Interviewer: What is the target?

Designer: The sulfur carrier subunit of molybdopterin synthase from Kyrpidia. The binder, an antibody Fv, sits against a helix and its neighbouring loops and strand. Every effect on binding here is a computer prediction, as are the structures.

Interviewer: The target sequence is: MRVNVLWFAELADRMNERETVIELPEGVAVRDLRGRVGDQFGQIADLLDRCMVAINGEYAGPERVLKSGDQVAFIPPVSGG

The starting Fv is: VH: EVQLQQSGAELVKPGASVKLSCTASGFTFTNHMLHWVKQRPEKGLEWIGRINTYNGAAKYDPKFQDKATITADTSSNTAYLQLSSLTSEDTAVYYCAGLSQLSGSYWGQGTTLTVSS VL: DIQMTQSPASLSASVGETVTITCRASGNISFLLAWYQQKQGKSPQLLVYNAYTLADGVPSRFSGSGSGTQYSLKINSLQPEDFGSYYCQHNFNSLVTFGGGTKLEIK

This is the structural model for those sequences.
Amino acid sequence: MRVNVLWFAELADRMNERETVIELPEGVAVRDLRGRVGDQFGQIADLLDRCMVAINGEYAGPERVLKSGDQVAFIPPVSGG
Amino acid sequence: EVQLQQSGAELVKPGASVKLSCTASGFTFTNHMLHWVKQRPEKGLEWIGRINTYNGAAKYDPKFQDKATITADTSSNTAYLQLSSLTSEDTAVYYCAGLSQLSGSYWGQGTTLTVSS
Amino acid sequence: DIQMTQSPASLSASVGETVTITCRASGNISFLLAWYQQKQGKSPQLLVYNAYTLADGVPSRFSGSGSGTQYSLKINSLQPEDFGSYYCQHNFNSLVTFGGGTKLEIK
Repeated sequence: MRVNVLWFAELADRMNERETVIELPEGVAVRDLRGRVGDQFGQIADLLDRCMVAINGEYAGPERVLKSGDQVAFIPPVSGG
Repeated sequence: EVQLQQSGAELVKPGASVKLSCTASGFTFTNHMLHWVKQRPEKGLEWIGRINTYNGAAKYDPKFQDKATITADTSSNTAYLQLSSLTSEDTAVYYCAGLSQLSGSYWGQGTTLTVSS
Repeated sequence: DIQMTQSPASLSASVGETVTITCRASGNISFLLAWYQQKQGKSPQLLVYNAYTLADGVPSRFSGSGSGTQYSLKINSLQPEDFGSYYCQHNFNSLVTFGGGTKLEIK
């Protein structure tokens, strides 16, 4: 399945893009996506644990199962927290 | 093309230290996690640790915390594995690798280290 | 921390046979599993990642399967070039674990 990952604030700057399409096995959850992204992209790995995640405009917890076509936003904390 | 080029074979005496290198090309060095893996003769693969090449942060398997030091030099696109207080159990091939479940993996050619009196 | 148990440790088979190698995780790994082939004197080469996805250039006689805690690599119609060692690998949040390996010998 494919999801659209949206990068905000410092994540977008470090990724040098605002979104990335990611292919995943069916049935994986937000926590699995966060781990896969952190293992791939060293430039954002240190920020990911502190990011909130929104799916299709709504806040989502780590156990939320992803669906094909989901818009997944990683939102870093404001003012370096 | 992504390439990881490792330094040449080493023959060293017990008690010495050695520093192995892994030079990257074909990608942005500071965007990756680079891993070091040990393989003794006739044995399986053992993860030593990795370095985040963006910020220099290293993480180790506990078995290697007192044996290995992983560093990187972004000006030369090179990661290093330093092994201290060498014994015969450190005789192995050492690989550097990028390991990912999003895009697959890439491996260096390996460096043979022989610790012998 | 996830432990990986790979079986069998060694396997002998004839050209043309179908073989299966298995990895069992100590907990649910959610398809975060790769399979490698290693020929003697060479670096490991990726066969499968995400449990099911063939790496570029890997023949379709290789396939990955499984879910949860148990995963398998299947080799259909074994060829002479398939002998060597096979490893599974799990990684999550910077932790990496390899299976113990399977030595495949062609009779």

Numbering is sequential along each chain. Binder residues are marked VH or VL, and unmarked ones are the target's. What does VH p.Gln101Pro do?

Designer: The glutamine only grazes Arg36. This mutant comes out level with the start in the prediction. Proline lies against Arg36, Asp39 and Gln40, but the added contact brings no evident gain.

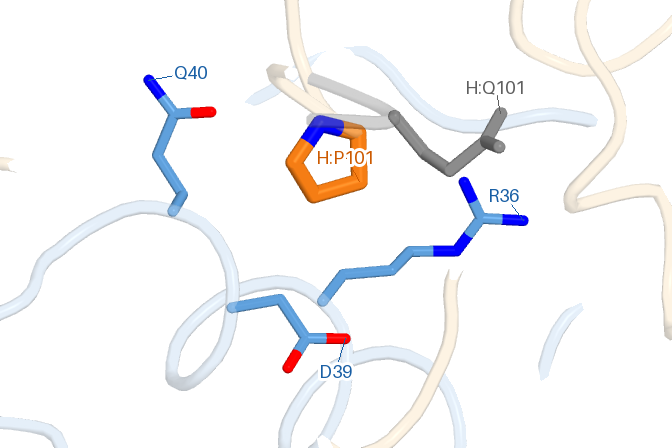
VH p.Gln101Pro by Arg36, Asp39 and Gln40, with the old side chain gray, the new one orange and target residues blue. Dashes in these pictures mark polar contacts in a single prediction; the description keeps to bonds found in a majority of the models.

Interviewer: And VL p.Leu32Arg?

Designer: The leucine rests against Arg36. The mutant comes out ahead in the prediction and becomes the incumbent, the design to beat. Arginine keeps that contact and adds a salt bridge to Asp32, which probably outweighs having two positive charges close together.

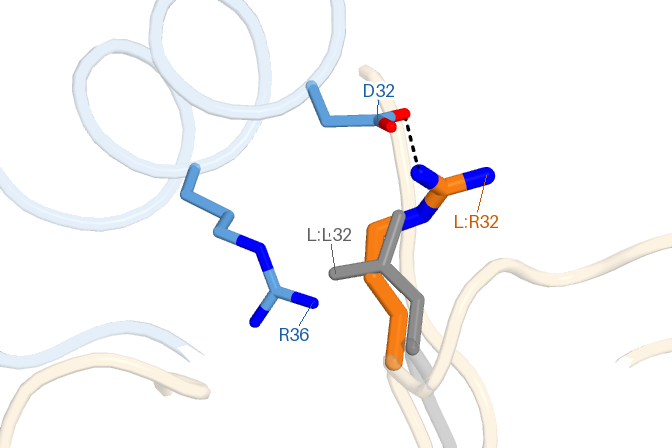
VL p.Leu32Arg with Asp32 and Arg36.

Interviewer: What about VH p.Thr53Pro + VL p.Asn91Leu + VL p.Phe92Tyr?

Designer: The threonine has no lasting target contact, the asparagine hydrogen-bonds to Asp39, and the phenylalanine touches Gly35. The prediction puts this trio ahead, so all three carry forward. Proline stays clear of the target, while leucine and tyrosine just brush Asp39. VH Ser103 loses its bond to Gln40, but VH His32 and VH Leu102 gain contact with Phe41, and VH Met33 with Gly42. Better VH seating may explain the gain, though no single substitution can be credited.

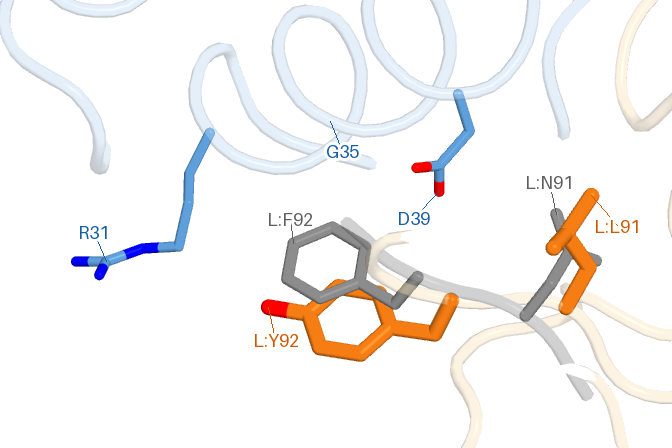
VL p.Asn91Leu + VL p.Phe92Tyr near Arg31, Gly35 and Asp39.

Interviewer: How does VL p.Tyr92Arg fare?

Designer: The tyrosine hardly reaches Asp39. Predicted binding is about unchanged, and the incumbent stays. Arginine is equally peripheral and forms no salt bridge.

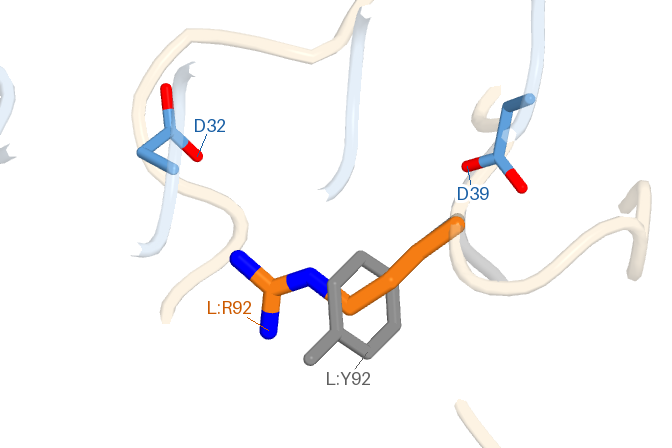
VL p.Tyr92Arg near Asp32 and Asp39.

Interviewer: And VH p.Thr30Ser + VH p.Asn31Arg + VL p.Tyr92Pro?

Designer: The threonine skims Gly42 and Gln43, and the tyrosine Asp39. The asparagine makes a backbone-to-backbone hydrogen bond with Gly42 and leans on Gln43. This mutant falls far behind in the prediction. Arginine keeps both contacts and bonds to Met15's backbone, while serine and proline remain marginal. However, VL Ser94 loses its backbone bond to Asp39, and VH His32 leaves Phe41. Proline may distort CDR-L3, but its effect isn't isolated.

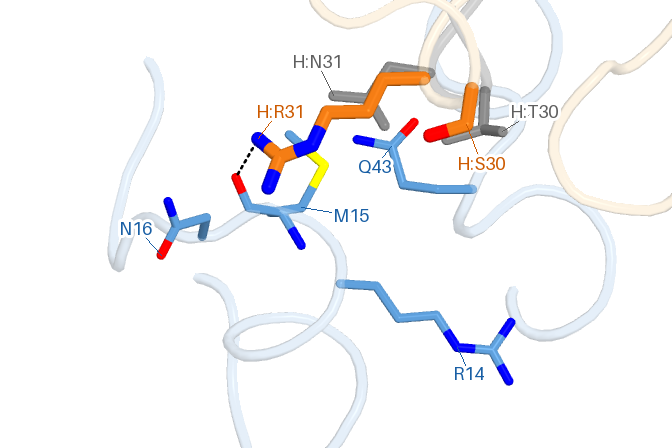
VH p.Thr30Ser + VH p.Asn31Arg with Arg14, Met15, Asn16 and Gln43.

Interviewer: What happens with VH p.Tyr54Asp?

Designer: The ring lies against Arg14 and Gln43. Its replacement comes out far behind in the prediction. Aspartate keeps only Gln43, suggesting that Arg14 is better served by a long, flat aromatic than by a short acid.

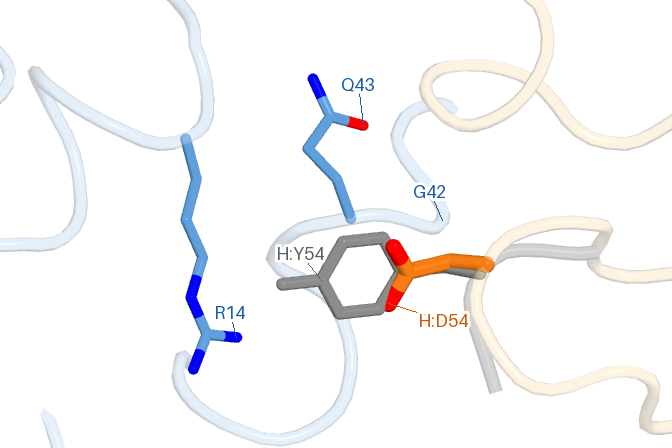
VH p.Tyr54Asp with Arg14, Gly42 and Gln43.

Interviewer: And VH p.Tyr54Leu + VH p.Ser100Glu + VL p.Arg32Glu?

Designer: The tyrosine covers Arg14 and Gln43, the serine hydrogen-bonds to Gln40, and the arginine pairs with Asp32. Together they land far behind in the prediction. Leucine misses Arg14, and VH Glu100 touches Gln40 without bonding. VL Glu32 pairs with Arg36 instead but sits near the like-charged Asp39. VH contacts with Phe41 and Gly42 also thin out. Any of these could contribute.

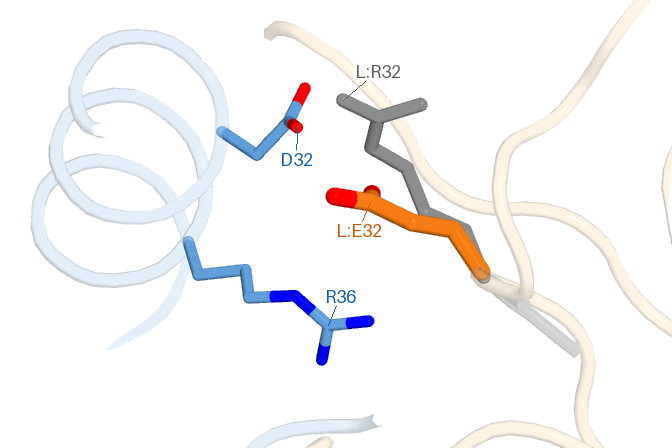
VL p.Arg32Glu with Asp32 and Arg36.

Interviewer: What of VH p.Ser103Arg + VL p.Phe31Tyr + VL p.Leu91Val?

Designer: The phenylalanine sits on Pro25, while the serine grazes Gln40 and the leucine Asp39. The prediction leaves this mutant well behind. Tyrosine and valine touch what their predecessors did. Arginine reaches Phe41 as VH His32 and VH Leu102 lose it, so it may crowd them out, though the three effects can't be separated.

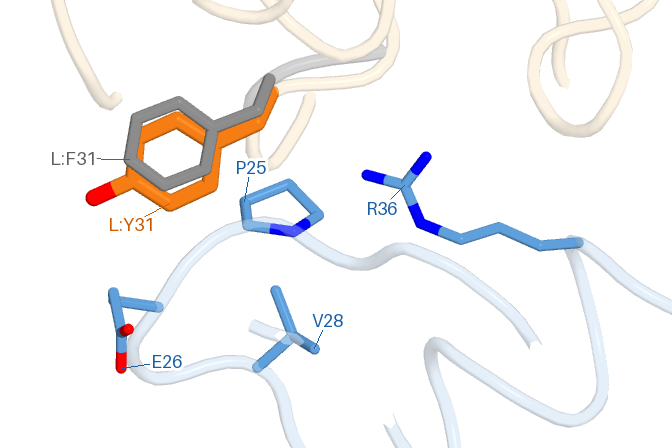
VL p.Phe31Tyr with Pro25, Glu26, Val28 and Arg36.

Interviewer: And VL p.Asn50Tyr?

Designer: The asparagine hydrogen-bonds to Arg36 and Glu23's backbone, and touches Pro25. The mutant trails far behind in the prediction. Tyrosine contacts Leu24, Pro25 and Arg36 but makes neither bond. VL Phe31 comes off Pro25, and VH His32 off Phe41. A compact amide apparently fits where a ring is too bulky.

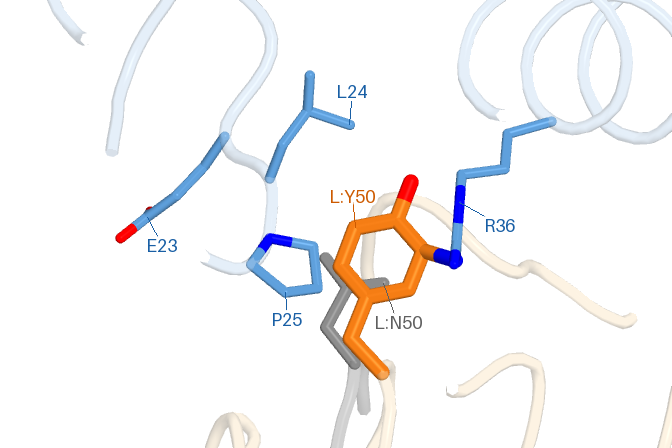
VL p.Asn50Tyr with Glu23, Leu24, Pro25 and Arg36.

Interviewer: How about VH p.Asn52Ser + VH p.Tyr54Asn + VL p.Tyr92Glu?

Designer: The asparagine nestles against Gly42 and bonds to its backbone. The VH tyrosine touches Arg14 and Gln43, and the VL one grazes Asp39. This set comes out behind in the prediction. Serine keeps the bond without the packing, VH Asn54 misses Arg14, and glutamate stays peripheral. VH Asn31 also loses its Gly42 bond, and VH His32 its Phe41 contact. Losing the VH ring plausibly contributes again.

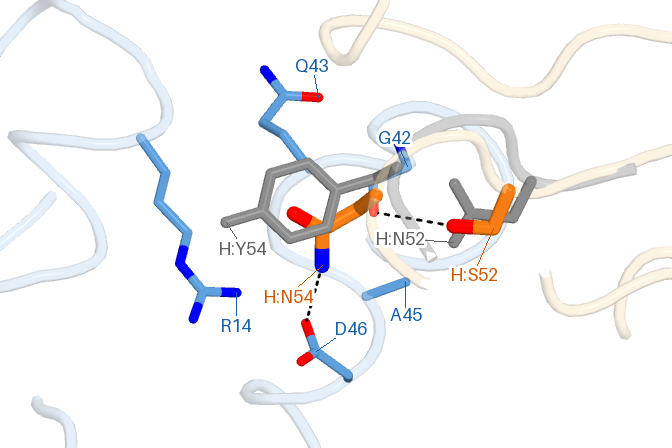
VH p.Asn52Ser + VH p.Tyr54Asn with Arg14, Gly42, Gln43, Ala45 and Asp46.

Interviewer: What does VH p.His32Thr do?

Designer: The histidine rests on Phe41. The prediction shows roughly a tie, leaving the incumbent in place. Threonine merely brushes Gln40 and Gly42, so the histidine's contact looks dispensable, and its loss is a weak explanation for other mutants' setbacks.

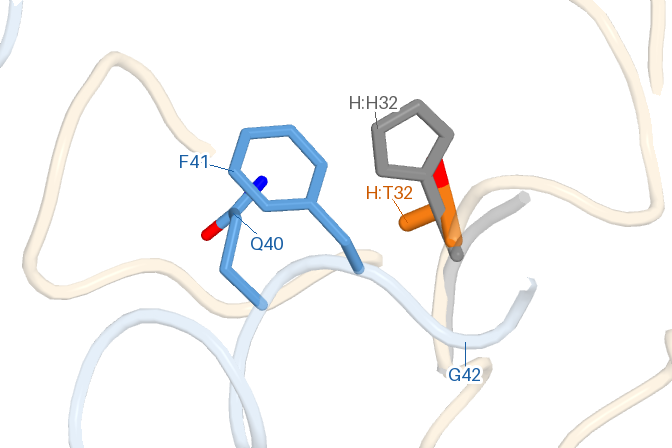
VH p.His32Thr with Gln40, Phe41 and Gly42.

Interviewer: And VH p.Asn52Asp?

Designer: That is the asparagine bonded to Gly42's backbone. The mutant comes out far behind in the prediction. Its placement is too uncertain to read contacts from. Aspartate cannot donate a side-chain hydrogen bond, and its charge may suit a backbone carbonyl poorly.

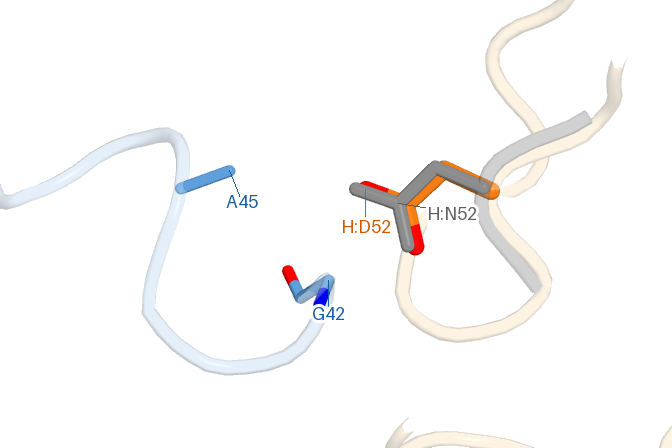
VH p.Asn52Asp, overlaid on the incumbent's pose, near Gly42 and Ala45.

Interviewer: What about VH p.Asn52Leu + VL p.Leu91Val + VL p.Asn93Ser?

Designer: The VH asparagine bonds to Gly42, the VL one makes a backbone bond with Asp39, and the leucine skims Asp39. In the prediction, the combination ends up far behind. VH Leu52 still touches Gly42, and valine and VH Met33 settle against Asp39, but both hydrogen bonds vanish. The extra packing seemingly cannot replace them.

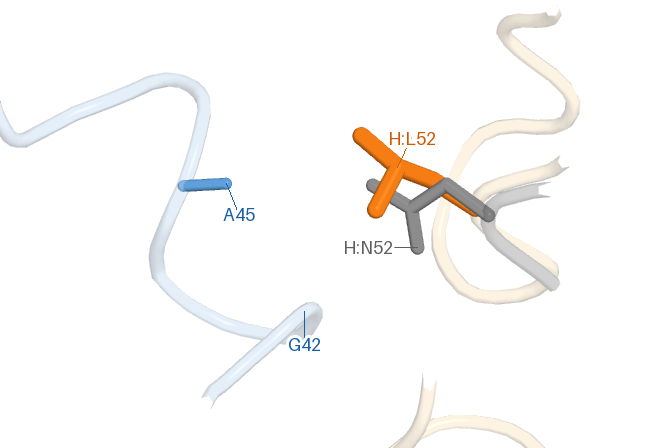
VH p.Asn52Leu near Gly42 and Ala45.

Interviewer: And VH p.Met33Phe + VH p.Pro53Ala + VL p.Ser94Gly?

Designer: The methionine touches Gly42, the proline has no stable contact, and the serine makes a backbone bond with Asp39. The mutant finishes about even in the prediction and isn't kept. Phenylalanine spreads over Asp39, Gln40 and Gly42, alanine stays clear, and glycine retains the bond. VH Gln101 gains a backbone bond to Gln40 while VH His32 leaves Phe41. The contacts don't explain the lack of gain.

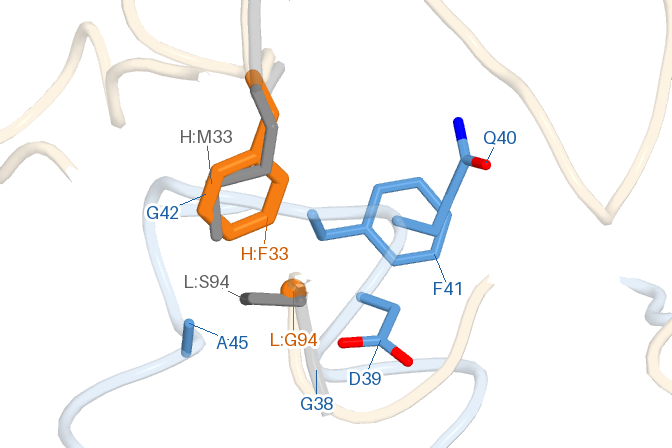
VH p.Met33Phe + VL p.Ser94Gly along Gly38 to Gly42, with Ala45.

Interviewer: How does VL p.Ser94Leu do?

Designer: The serine holds Asp39 through a backbone bond. The prediction places leucine behind. It keeps that bond and presses on Asp39, while VH His32 loses Phe41. A bulky, greasy group may sit poorly beside the carboxylate.

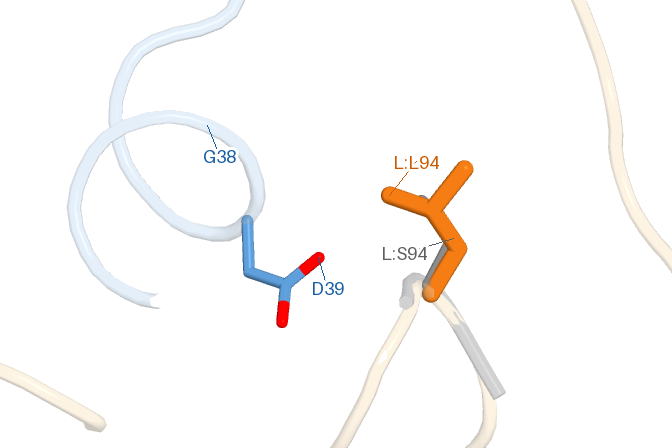
VL p.Ser94Leu with Gly38 and Asp39.

Interviewer: And VH p.Gln101Pro on the present incumbent?

Designer: Here the glutamine rests against Arg36. This mutant comes out ahead in the prediction and takes over. Proline again meets Arg36, Asp39 and Gln40, and VH Leu102 now reaches Val37. It may steady CDR-H3 in a fit that the intervening substitutions allow, since it made no difference in the starting design.

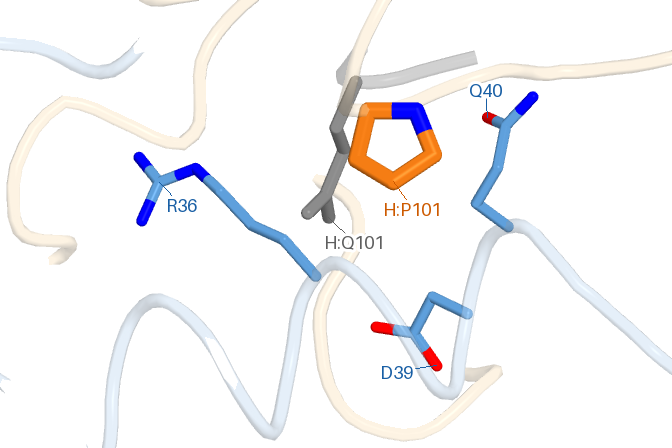
VH p.Gln101Pro with Arg36, Asp39 and Gln40.

Interviewer: Which design is best overall?

Designer: That one, carrying VH p.Thr53Pro + VH p.Gln101Pro + VL p.Leu32Arg + VL p.Asn91Leu + VL p.Phe92Tyr. It comes out far ahead of the start in the prediction, with a confidently modelled interface.

Its sequences are: VH: EVQLQQSGAELVKPGASVKLSCTASGFTFTNHMLHWVKQRPEKGLEWIGRINPYNGAAKYDPKFQDKATITADTSSNTAYLQLSSLTSEDTAVYYCAGLSPLSGSYWGQGTTLTVSS VL: DIQMTQSPASLSASVGETVTITCRASGNISFRLAWYQQKQGKSPQLLVYNAYTLADGVPSRFSGSGSGTQYSLKINSLQPEDFGSYYCQHLYNSLVTFGGGTKLEIK

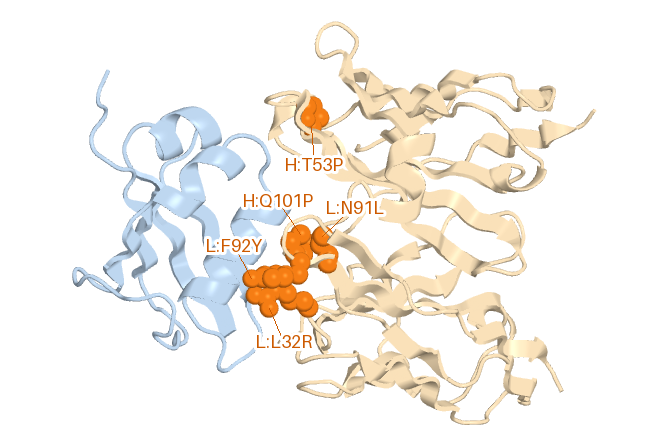
The final complex, target pale blue and binder pale orange, with side chains changed from the start as orange spheres.

Interviewer: What does this target want from a binder?

Designer: The predictions favor arginine at VL 32 for Asp32, tyrosine at VH 54 for Arg14, and asparagines at VH 52 and VL 50 to bond with exposed target backbone. In this setting they also favor proline at VH 101 against the helix, beside VH Leu102 on Ile22, Val37 and Phe41. The best model keeps VL Phe31 on Pro25, VH Ser100 bonded to Gln40, and backbone bonds from VH 31 to Gly42, VL 30 to Arg36, and VL 93 and 94 to Asp39. VH 32 and VL 92 each tolerate some change. The predictions argue against aspartate at VH 52 or 54, bulk at VL 50 or 94, and trading hydrogen bonds for extra packing.